# Designing an antibody Fv against a GYD domain-containing protein

The target was a GYD domain-containing protein: MTTYVLLLNWTELGIRNVRESPKRLDAARRQLEEMGGSFKDFYLTMGEHDMVAICEAPDDAVAARFAITLGMNGNVRTRTLKAFPEAAYRELIGTL

The starting design was an antibody Fv, with its heavy (H:) and light (L:) chains each numbered sequentially: VH: EVQLVESGGGLVQPGGSLRLSCAASGFTYENPDDHWVRQAPGKGLEWVASISVSLNYTSYADSVKGRFTISADTSKNTAYLQMNSLRAEDTAVYYCAREDNPDLGSYYVLDYWGQGTLVTVSS VL: DIQMTQSPSSLSASVGDRVTITCRASQSISNYLAWYQQKPGKAPKLLIYSASTLQSGVPSRFSGSRSGTDFTLTISSLQPEDFATYYCQQTYSLPLTFGQGTKVEIK

The two are predicted to dock like this:
């Protein structure tokens, strides 16, 4: 399992219909689970991004497919970071 | 007048299939979310499945995932539950329920219920 | 998954009694809780949503309240038609989950 940070912003359509956002989150969580991934955390954020999600997926292709599928619904635009959790970060640095 | 009517229940052998229907009438709200909730004899309520046509998703309880399929025909204002590979523990009264959305924190509130249809799975 | 723990599982009461039923969520669910009444052989009927809002046509003797993750249904003066089983349901997220029910019996 690989960790990803999704930085999300509502599109015009997404914010116009923002009252549906909690149900859209539930749908997205189920879609990622069907692809073999999972949500670890979700935050409504203030600042440059509207939401941040911490997800796991089996590989980059699944993470990309999920991000594209979210964007296809027209409610959010995503930026995806491939991430190393703290333990993996410590291992990586420890090999330098 | 708002009404939900289930049909398609009956007696079936283990491993068999049934298709339940939930016909809705009197609703003016387009594409409301539909749910199936079951109740085994003498037991409590258990959520089975949900469909949202407007949000384009389906969701299932773990106990039925892979065996049951929820669908909807919006032109007939009818939801369906296709039940395959039925087991004795699927024996229950099956209710369809519908949200009467307007919003403002009313998510997943089951405003309307049908009368229920009995499914009996026995050898 | 959000577990709903409902208590008591049954109670006996007389017409005119004040009845209190509690439901506890396993995590914060804000006000996203509904109460249903079910009479034998009938479908559940929505009584309360958003923890404390009465559904249209529900008598004012029914009320709901929240304290943190604890939710209470109160019947201020029990009537003959109120003998039924009551369920709470979290309306916060999928999967939808119900309390195990509280049977309110006459006597």
């Amino acid at each position: 399992m690989t960790t990803y940070v999704l930085l999300l912003n509502w599109t015009e359509l997404g914010i116009r219909n923002v009252r549906e956002s909690p149900k859209r989150l539930d749908a997205a969580r189920r879609q990622l689970e069907e692809m073999g991934g999972s949500f670890k955390d979700f935050y409504l954020t203030m600042g440059e991004h509207d939401m941040v999600a911490i997800c796991e997926a089996p590989d980059d292709a699944v993470a990309a497919r999920f991000a594209i599928t979210l964007g296809m619904n027209g409610n959010v635009r995503t930026r995806t970071l491939k991430a190393f959790p703290e333990a993996a970060y410590r291992e990586l640095i420890g090999t330098l | 007048e708002v009404q939900l009517v289930e049909s398609g229940g009956g007696l079936v052998q283990p491993g068999g299939s049934l298709r339940l229907s939930c016909a809705a009438s009197g609703f003016t709200y387009e594409n409301p979310d539909d749910h199936w909730v079951r109740q085994a004899p003498g037991k409590g309520l258990e959520w089975v499945a949900s469909i949202s046509v407007s949000l384009n998703y389906t969701s299932y309880a773990d106990s039925v995932k892979g065996r049951f399929t929820i669908s909807a025909d919006t032109s007939k204002n009818t939801a369906y539950l296709q039940m395959n590979s039925l087991r004795a523990e699927d024996t229950a009264v099956y209710y369809c329920a519908r949200e009467d959305n307007p919003d403002l924190g009313s998510y997943y509130v089951l405003d309307y219920w049908g009368q229920g249809t009995l499914v009996t799975v026995s050898s | 998954d959000i577990q709903m723990t409902q208590s008591p599982s049954s109670l006996s009461a007389s017409v005119g009694d004040r009845v209190t039923i509690t439901c506890r969520a396993s995590q914060s669910i804000s006000n996203y809780l509904a109460w249903y009444q079910q009479k034998p052989g009938k479908a559940p009927k929505l009584l309360i949503y958003s923890a404390s809002t009465l559904q249209s046509g529900v008598p004012s003797r029914f009320s709901g309240s929240r304290s943190g993750t604890d939710f209470t249904l109160t019947i201020s003066s029990l009537q003959p038609e109120d003998f039924a089983t009551y369920y709470c349901q979290q309306t916060y997220s999928l999967p939808l989950t119900f309390g195990q029910g509280t049977k309110v019996e006459i006597k």

All structures and binding outcomes here came from computation, and none was measured.

## Around the target's Arg30 and Lys23

Trial 1 combined H:Ser59Phe with L:Leu94Asp, and the pair was predicted to be helpful. H:Ser59, in CDR-H2, had hydrogen-bonded to the target's Arg30, and the phenylalanine packed against that arginine instead. L:Leu94, in CDR-L3, had only grazed the target's Asp26 and Arg30. The aspartate formed a salt bridge with Arg30 and a backbone hydrogen bond with Asp26, though it also brought like charges together there.

Arginine offers both a flat surface for a ring and a charge for a carboxylate, so either substitution could explain the gain. Both entered the baseline. (From here on, residues without a prefix belong to the target.)

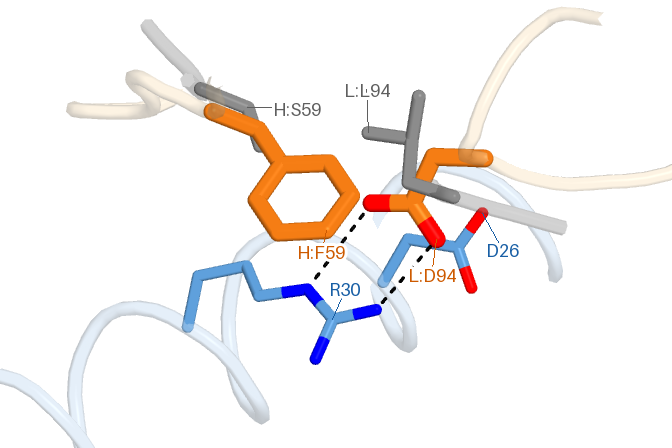
L:Leu94Asp and H:Ser59Phe beside the target's Asp26 and Arg30, with old side chains in gray, new ones in orange and target residues in blue. Only one of the repeated predictions is pictured each time, with dashes for its possible hydrogen bonds; the discussion ignores those that don't recur across predictions.

Trial 2 paired H:Leu55Asn with H:Glu99Val and was predicted to be very harmful. In the baseline, H:Leu55 lay against Lys23 and Arg24, while H:Glu99, in CDR-H3, made a salt bridge with Lys23. The variant could not be placed reliably on the target, so there were no new contacts to read. It had made a greasy contact polar and removed a charge partner, and either might have been costly.

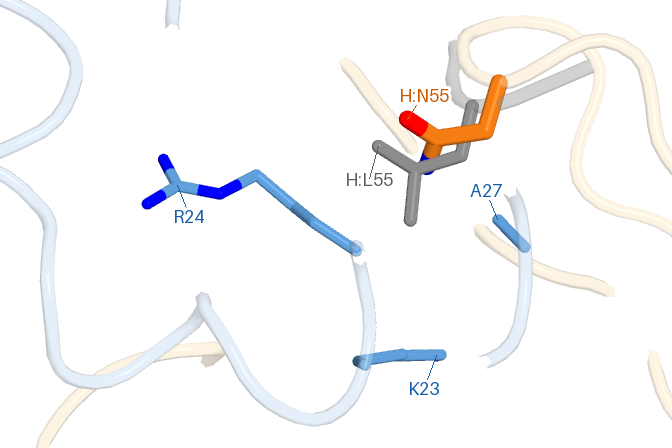
H:Leu55Asn overlaid on the baseline pose, with the target's Lys23, Arg24 and Ala27.

## CDR-H2 and the pairing with Asp26

In trial 3, H:Asn56Arg, H:Phe59Gly and H:Tyr108Phe were together predicted to be severely harmful. H:Asn56 had only brushed Gln31, but H:Phe59 had covered Arg30, and H:Tyr108, in CDR-H3, had packed against Lys23 while hydrogen-bonding to Asp26. Again, no dependable complex emerged. With a ring removed, a hydroxyl gone and a positive charge added near an arginine-rich surface, the cause could not be singled out.

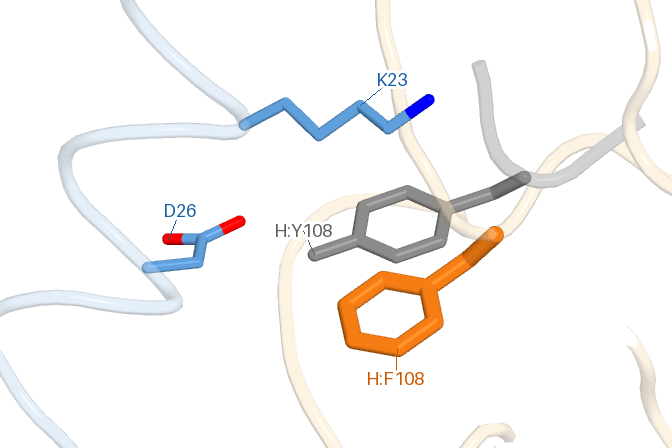
H:Tyr108Phe with the target's Lys23 and Asp26.

Trial 4 tried H:Tyr57Thr alongside H:Tyr108Phe, a combination also predicted to be very harmful. The binding mode became uncertain. Threonine shrank the side chain that had rested on Ala27, and phenylalanine lacked the hydroxyl that had reached Asp26. This trial alone could not say which mattered.

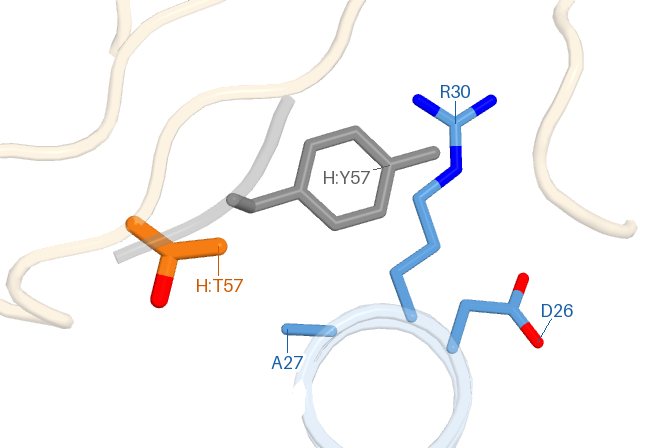
H:Tyr57Thr with the target's Asp26, Ala27 and Arg30.

Trial 5 made H:Tyr57Thr by itself, and it was predicted to be harmless, leaving binding about level. Threonine still packed on Ala27, and the nearby H:Phe59 gained contact with Asp26 and Ala27, perhaps making up for the smaller side chain. With no gain, the baseline kept its tyrosine. The result pointed to H:Tyr108Phe as the likely source of trouble in trial 4, although an effect of the combination remained possible.

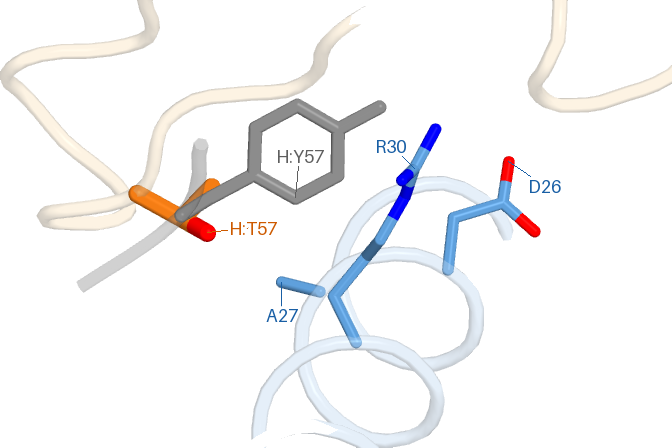
H:Tyr57Thr near the target's Asp26, Ala27 and Arg30.

The lone substitution of trial 6, H:Tyr108Ser, was predicted to be highly harmful and left no trustworthy pose. Serine has a hydroxyl, but it is probably too short to reach Asp26 and has no ring to lay against Lys23. Taken with the phenylalanine variants, this suggested that the position needed the whole tyrosine, with the ring both packing and holding the hydroxyl in place.

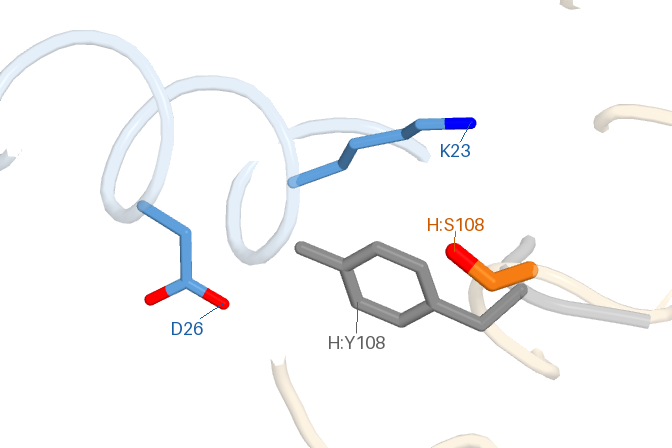
H:Tyr108Ser with the target's Lys23 and Asp26.

## The stretch from Arg19 to Arg24

Trial 7 introduced H:Leu55Ile, which was predicted to be helpful. Isoleucine kept leucine's contacts with Lys23 and Arg24 and also packed against Glu20, while the neighboring H:Ser54 gained a hydrogen bond to Glu20. Those target residues are charged at their tips but have hydrocarbon stems that suit a nonpolar partner. Branching closer to the backbone apparently fitted the stems better, and H:Ile55 joined the baseline.

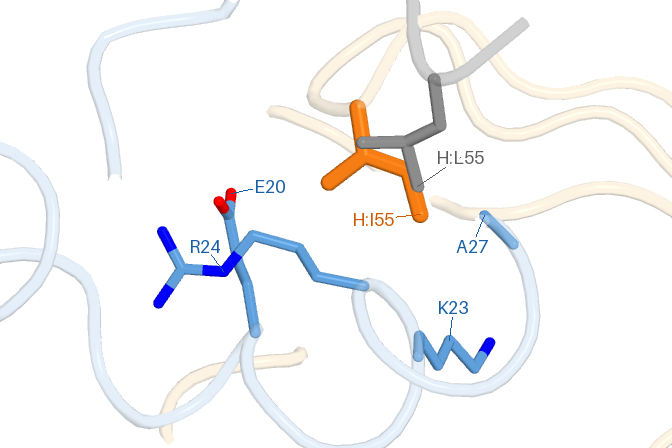
H:Leu55Ile with the target's Glu20, Lys23, Arg24 and Ala27.

Trial 8 tested H:Tyr107Arg, in CDR-H3, and it was predicted to be strongly harmful. The tyrosine had packed against Arg19, Pro22 and Lys23 and hydrogen-bonded to the backbone of Arg19. Arginine held on to Pro22 alone, and H:Ile55 lost touch with Glu20. A positive side chain was probably a poor match for a patch flanked by the positive Arg19 and Lys23.

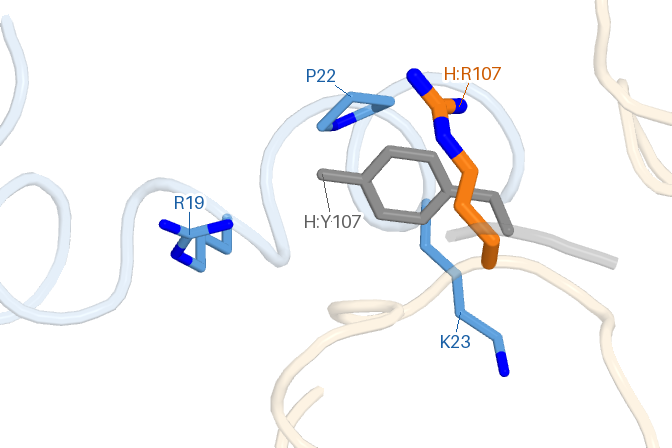
H:Tyr107Arg with the target's Arg19, Pro22 and Lys23.

## The residues facing Ala27 and Arg30

For trial 9, H:Tyr57Met and H:Phe59Thr were jointly predicted to be harmful. In the current baseline, H:Tyr57 reached both Ala27 and Arg30, whereas methionine reached only Ala27. Threonine at H:59 still touched Arg30, but L:Asp94 lost a backbone hydrogen bond to that residue. Removing both rings may have left the arginine less well supported, whereas in trial 5 H:Phe59 had remained to compensate.

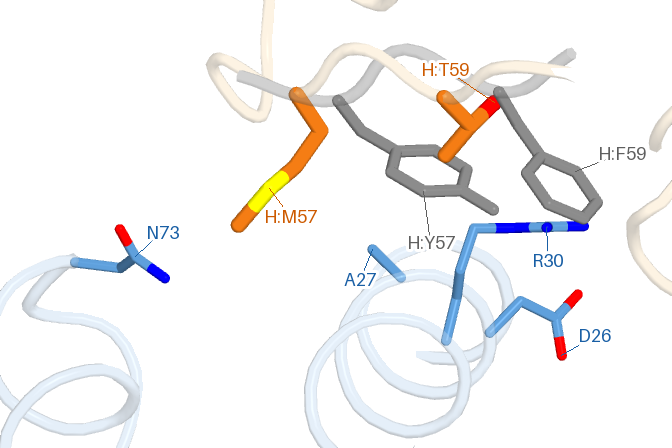
H:Tyr57Met and H:Phe59Thr with the target's Asp26, Ala27, Arg30 and Asn73.

Trial 10 brought together H:Ile55Leu, H:Phe59Ser and L:Asp94Ile, and was predicted to be harmful. This was nearly a return to the starting design. Leucine gave up the packing on Glu20, and the hydrogen bond from H:Ser54 went too. Serine and isoleucine scarcely met Arg30, so both the ring contact and the salt bridge disappeared. The losses mirrored the earlier gains without showing which counted most.

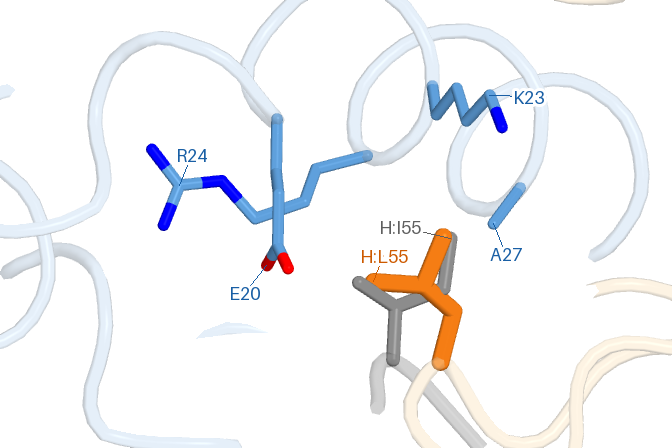
H:Ile55Leu with the target's Glu20, Lys23, Arg24 and Ala27.

## CDR-H3 beside Arg19 and Pro22

In trial 11, H:Asp103Pro plus H:Tyr107Arg was predicted to be harmful. H:Asp103 had made a backbone hydrogen bond with Arg19, which proline hardly touched. The arginine at H:107 packed on Pro22 and Lys23 but lacked tyrosine's contacts with Arg19. The drop was smaller than with H:Tyr107Arg alone, possibly because the loop settled differently and kept the Lys23 contact.

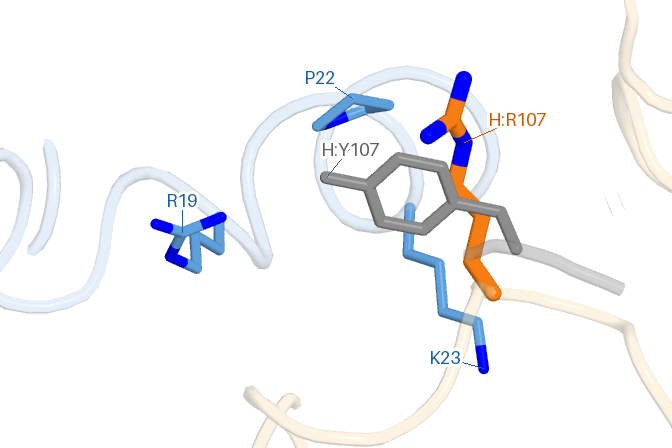
H:Tyr107Arg near the target's Arg19, Pro22 and Lys23.

Trial 12 changed only H:Asp103Glu, and this too was predicted to be harmful. The charge was the same, yet the backbone hydrogen bond to Arg19 vanished and H:Tyr107 stopped packing on that residue. Since neither proline nor glutamate preserved the bond, aspartate may have helped shape the loop in a way that charge alone could not.

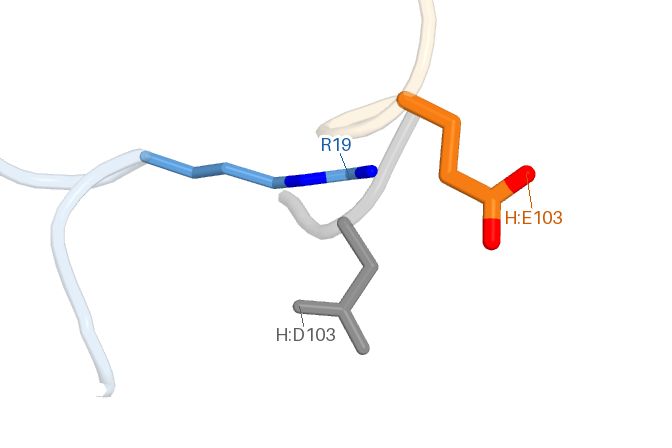
H:Asp103Glu beside the target's Arg19, with the baseline binder overlaid on the variant's pose.

Trial 13 combined H:Val53Leu, H:Tyr107Leu and L:Thr53Lys, and the set was predicted to be very helpful. Neither H:53, in CDR-H2, nor L:53, in CDR-L2, made steady contact with the target before or after. Leucine at H:107 kept the packing on Pro22 and Lys23 and let go of Arg19. Farther along the site, H:Tyr57 gained Gln31, H:Phe59 spread onto Asp26 and Ala27, and L:Asp94 shed both its unfavorable closeness to Asp26 and its backbone hydrogen bond to Arg30.

A compact, uncharged side chain at H:107 may have let the binder seat more snugly. That would also mean the lost Arg19 contacts were not enough to explain the arginine results. Indirect effects of the other substitutions could not be excluded, however, so the credit went to the set, and all three entered the baseline.

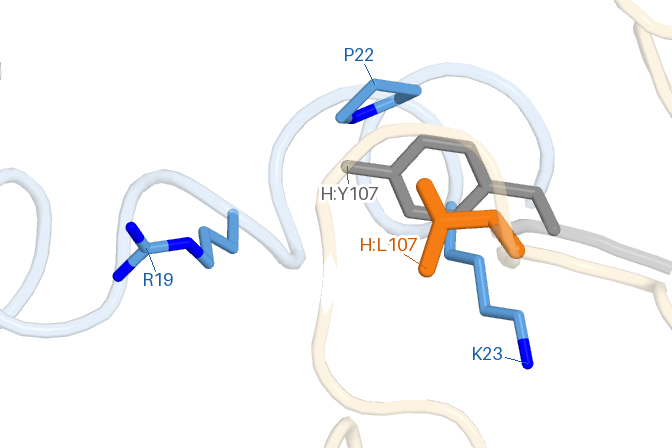
H:Tyr107Leu with the target's Arg19, Pro22 and Lys23.

## The edge near Glu20

Trial 14 made H:Ser54Arg, H:Tyr57Met and H:Leu104Ser, which were predicted to be harmful overall. H:Ser54 by now only skimmed Glu20, and arginine packed against it and formed a salt bridge. Meanwhile H:Ile55 lost Glu20, and methionine at H:57 kept Ala27 but gave up Arg30 and Gln31. Serine at H:104 still touched Arg19, as leucine had. The new salt bridge apparently did not repay the lost packing.

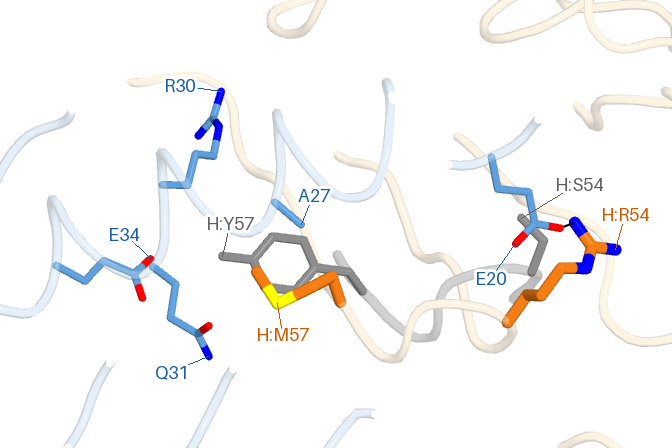
H:Tyr57Met and H:Ser54Arg with the target's Glu20, Ala27, Arg30, Gln31 and Glu34.

In trial 15, H:Ser54Tyr, H:Tyr57Asn and H:Leu104Arg were likewise predicted to be harmful. The tyrosine at H:54 packed on Asn17 and Glu20 and hydrogen-bonded to Asn17. But asparagine at H:57 retained only Ala27, and arginine at H:104 made no lasting contact, perhaps repelled by Arg19. Once more, added contacts at the edge came with losses elsewhere, and the substitutions could not be judged separately.

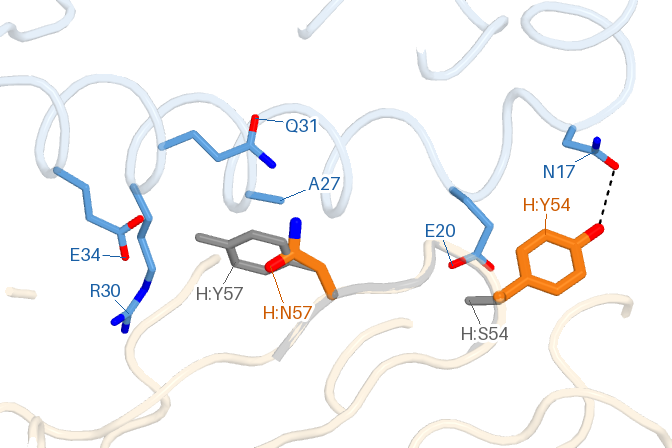
H:Tyr57Asn and H:Ser54Tyr with the target's Asn17, Glu20, Ala27, Arg30, Gln31 and Glu34.

Trial 16, with H:Ser54Asn, H:Glu99Arg and L:Ser93Lys, was predicted to be severely harmful. No credible complex was obtained. The serines had made only glancing contacts, H:Ser54 with Glu20 and L:Ser93 with Asp26, whereas H:Glu99 had been salt-bridged to Lys23. Reversing that charge was the most plausible cause, in line with trial 2, though H:Glu99 was never changed alone.

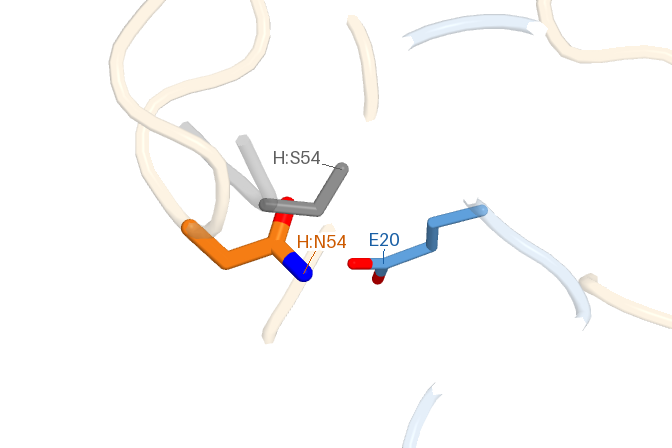
H:Ser54Asn overlaid on the baseline pose, beside the target's Glu20.

## What the target wants from a binder

The best design came from trial 13. It carried H:Val53Leu, H:Leu55Ile, H:Ser59Phe, H:Tyr107Leu, L:Thr53Lys and L:Leu94Asp, had a confidently modelled interface, and was predicted to bind far better than the start.

Its sequence was: VH: EVQLVESGGGLVQPGGSLRLSCAASGFTYENPDDHWVRQAPGKGLEWVASISLSINYTFYADSVKGRFTISADTSKNTAYLQMNSLRAEDTAVYYCAREDNPDLGSLYVLDYWGQGTLVTVSS VL: DIQMTQSPSSLSASVGDRVTITCRASQSISNYLAWYQQKPGKAPKLLIYSASKLQSGVPSRFSGSRSGTDFTLTISSLQPEDFATYYCQQTYSDPLTFGQGTKVEIK

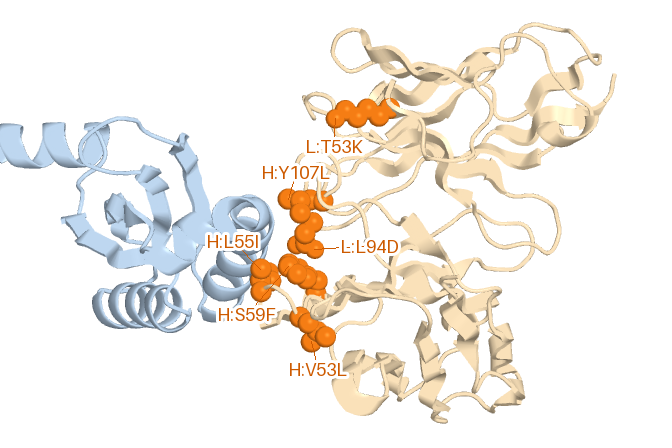
The final complex, with the target in pale blue, the binder in pale orange and side chains that differ from the start as orange spheres.

On this helical site, the predictions favored acidic partners for the target's positive charges: H:Asp33 (never varied) and H:Glu99 at Lys23, and L:Asp94 at Arg30. They favored tyrosine at H:108, where it spanned Lys23 and Asp26, and aspartate over glutamate at H:103.

Around those polar contacts, they favored nonpolar packing. That meant isoleucine at H:55 against Glu20, Lys23 and Arg24, and rings at H:57 and H:59 over Ala27 and Arg30, although threonine was tolerated at H:57 in an earlier baseline. The best design also had leucine at H:107 on Pro22 and Lys23, and at H:104 on Arg19.

The predictions argued against placing positive charge next to Arg19 or Lys23, removing the ring or hydroxyl of H:Tyr108, and trading established packing for new contacts near Glu20.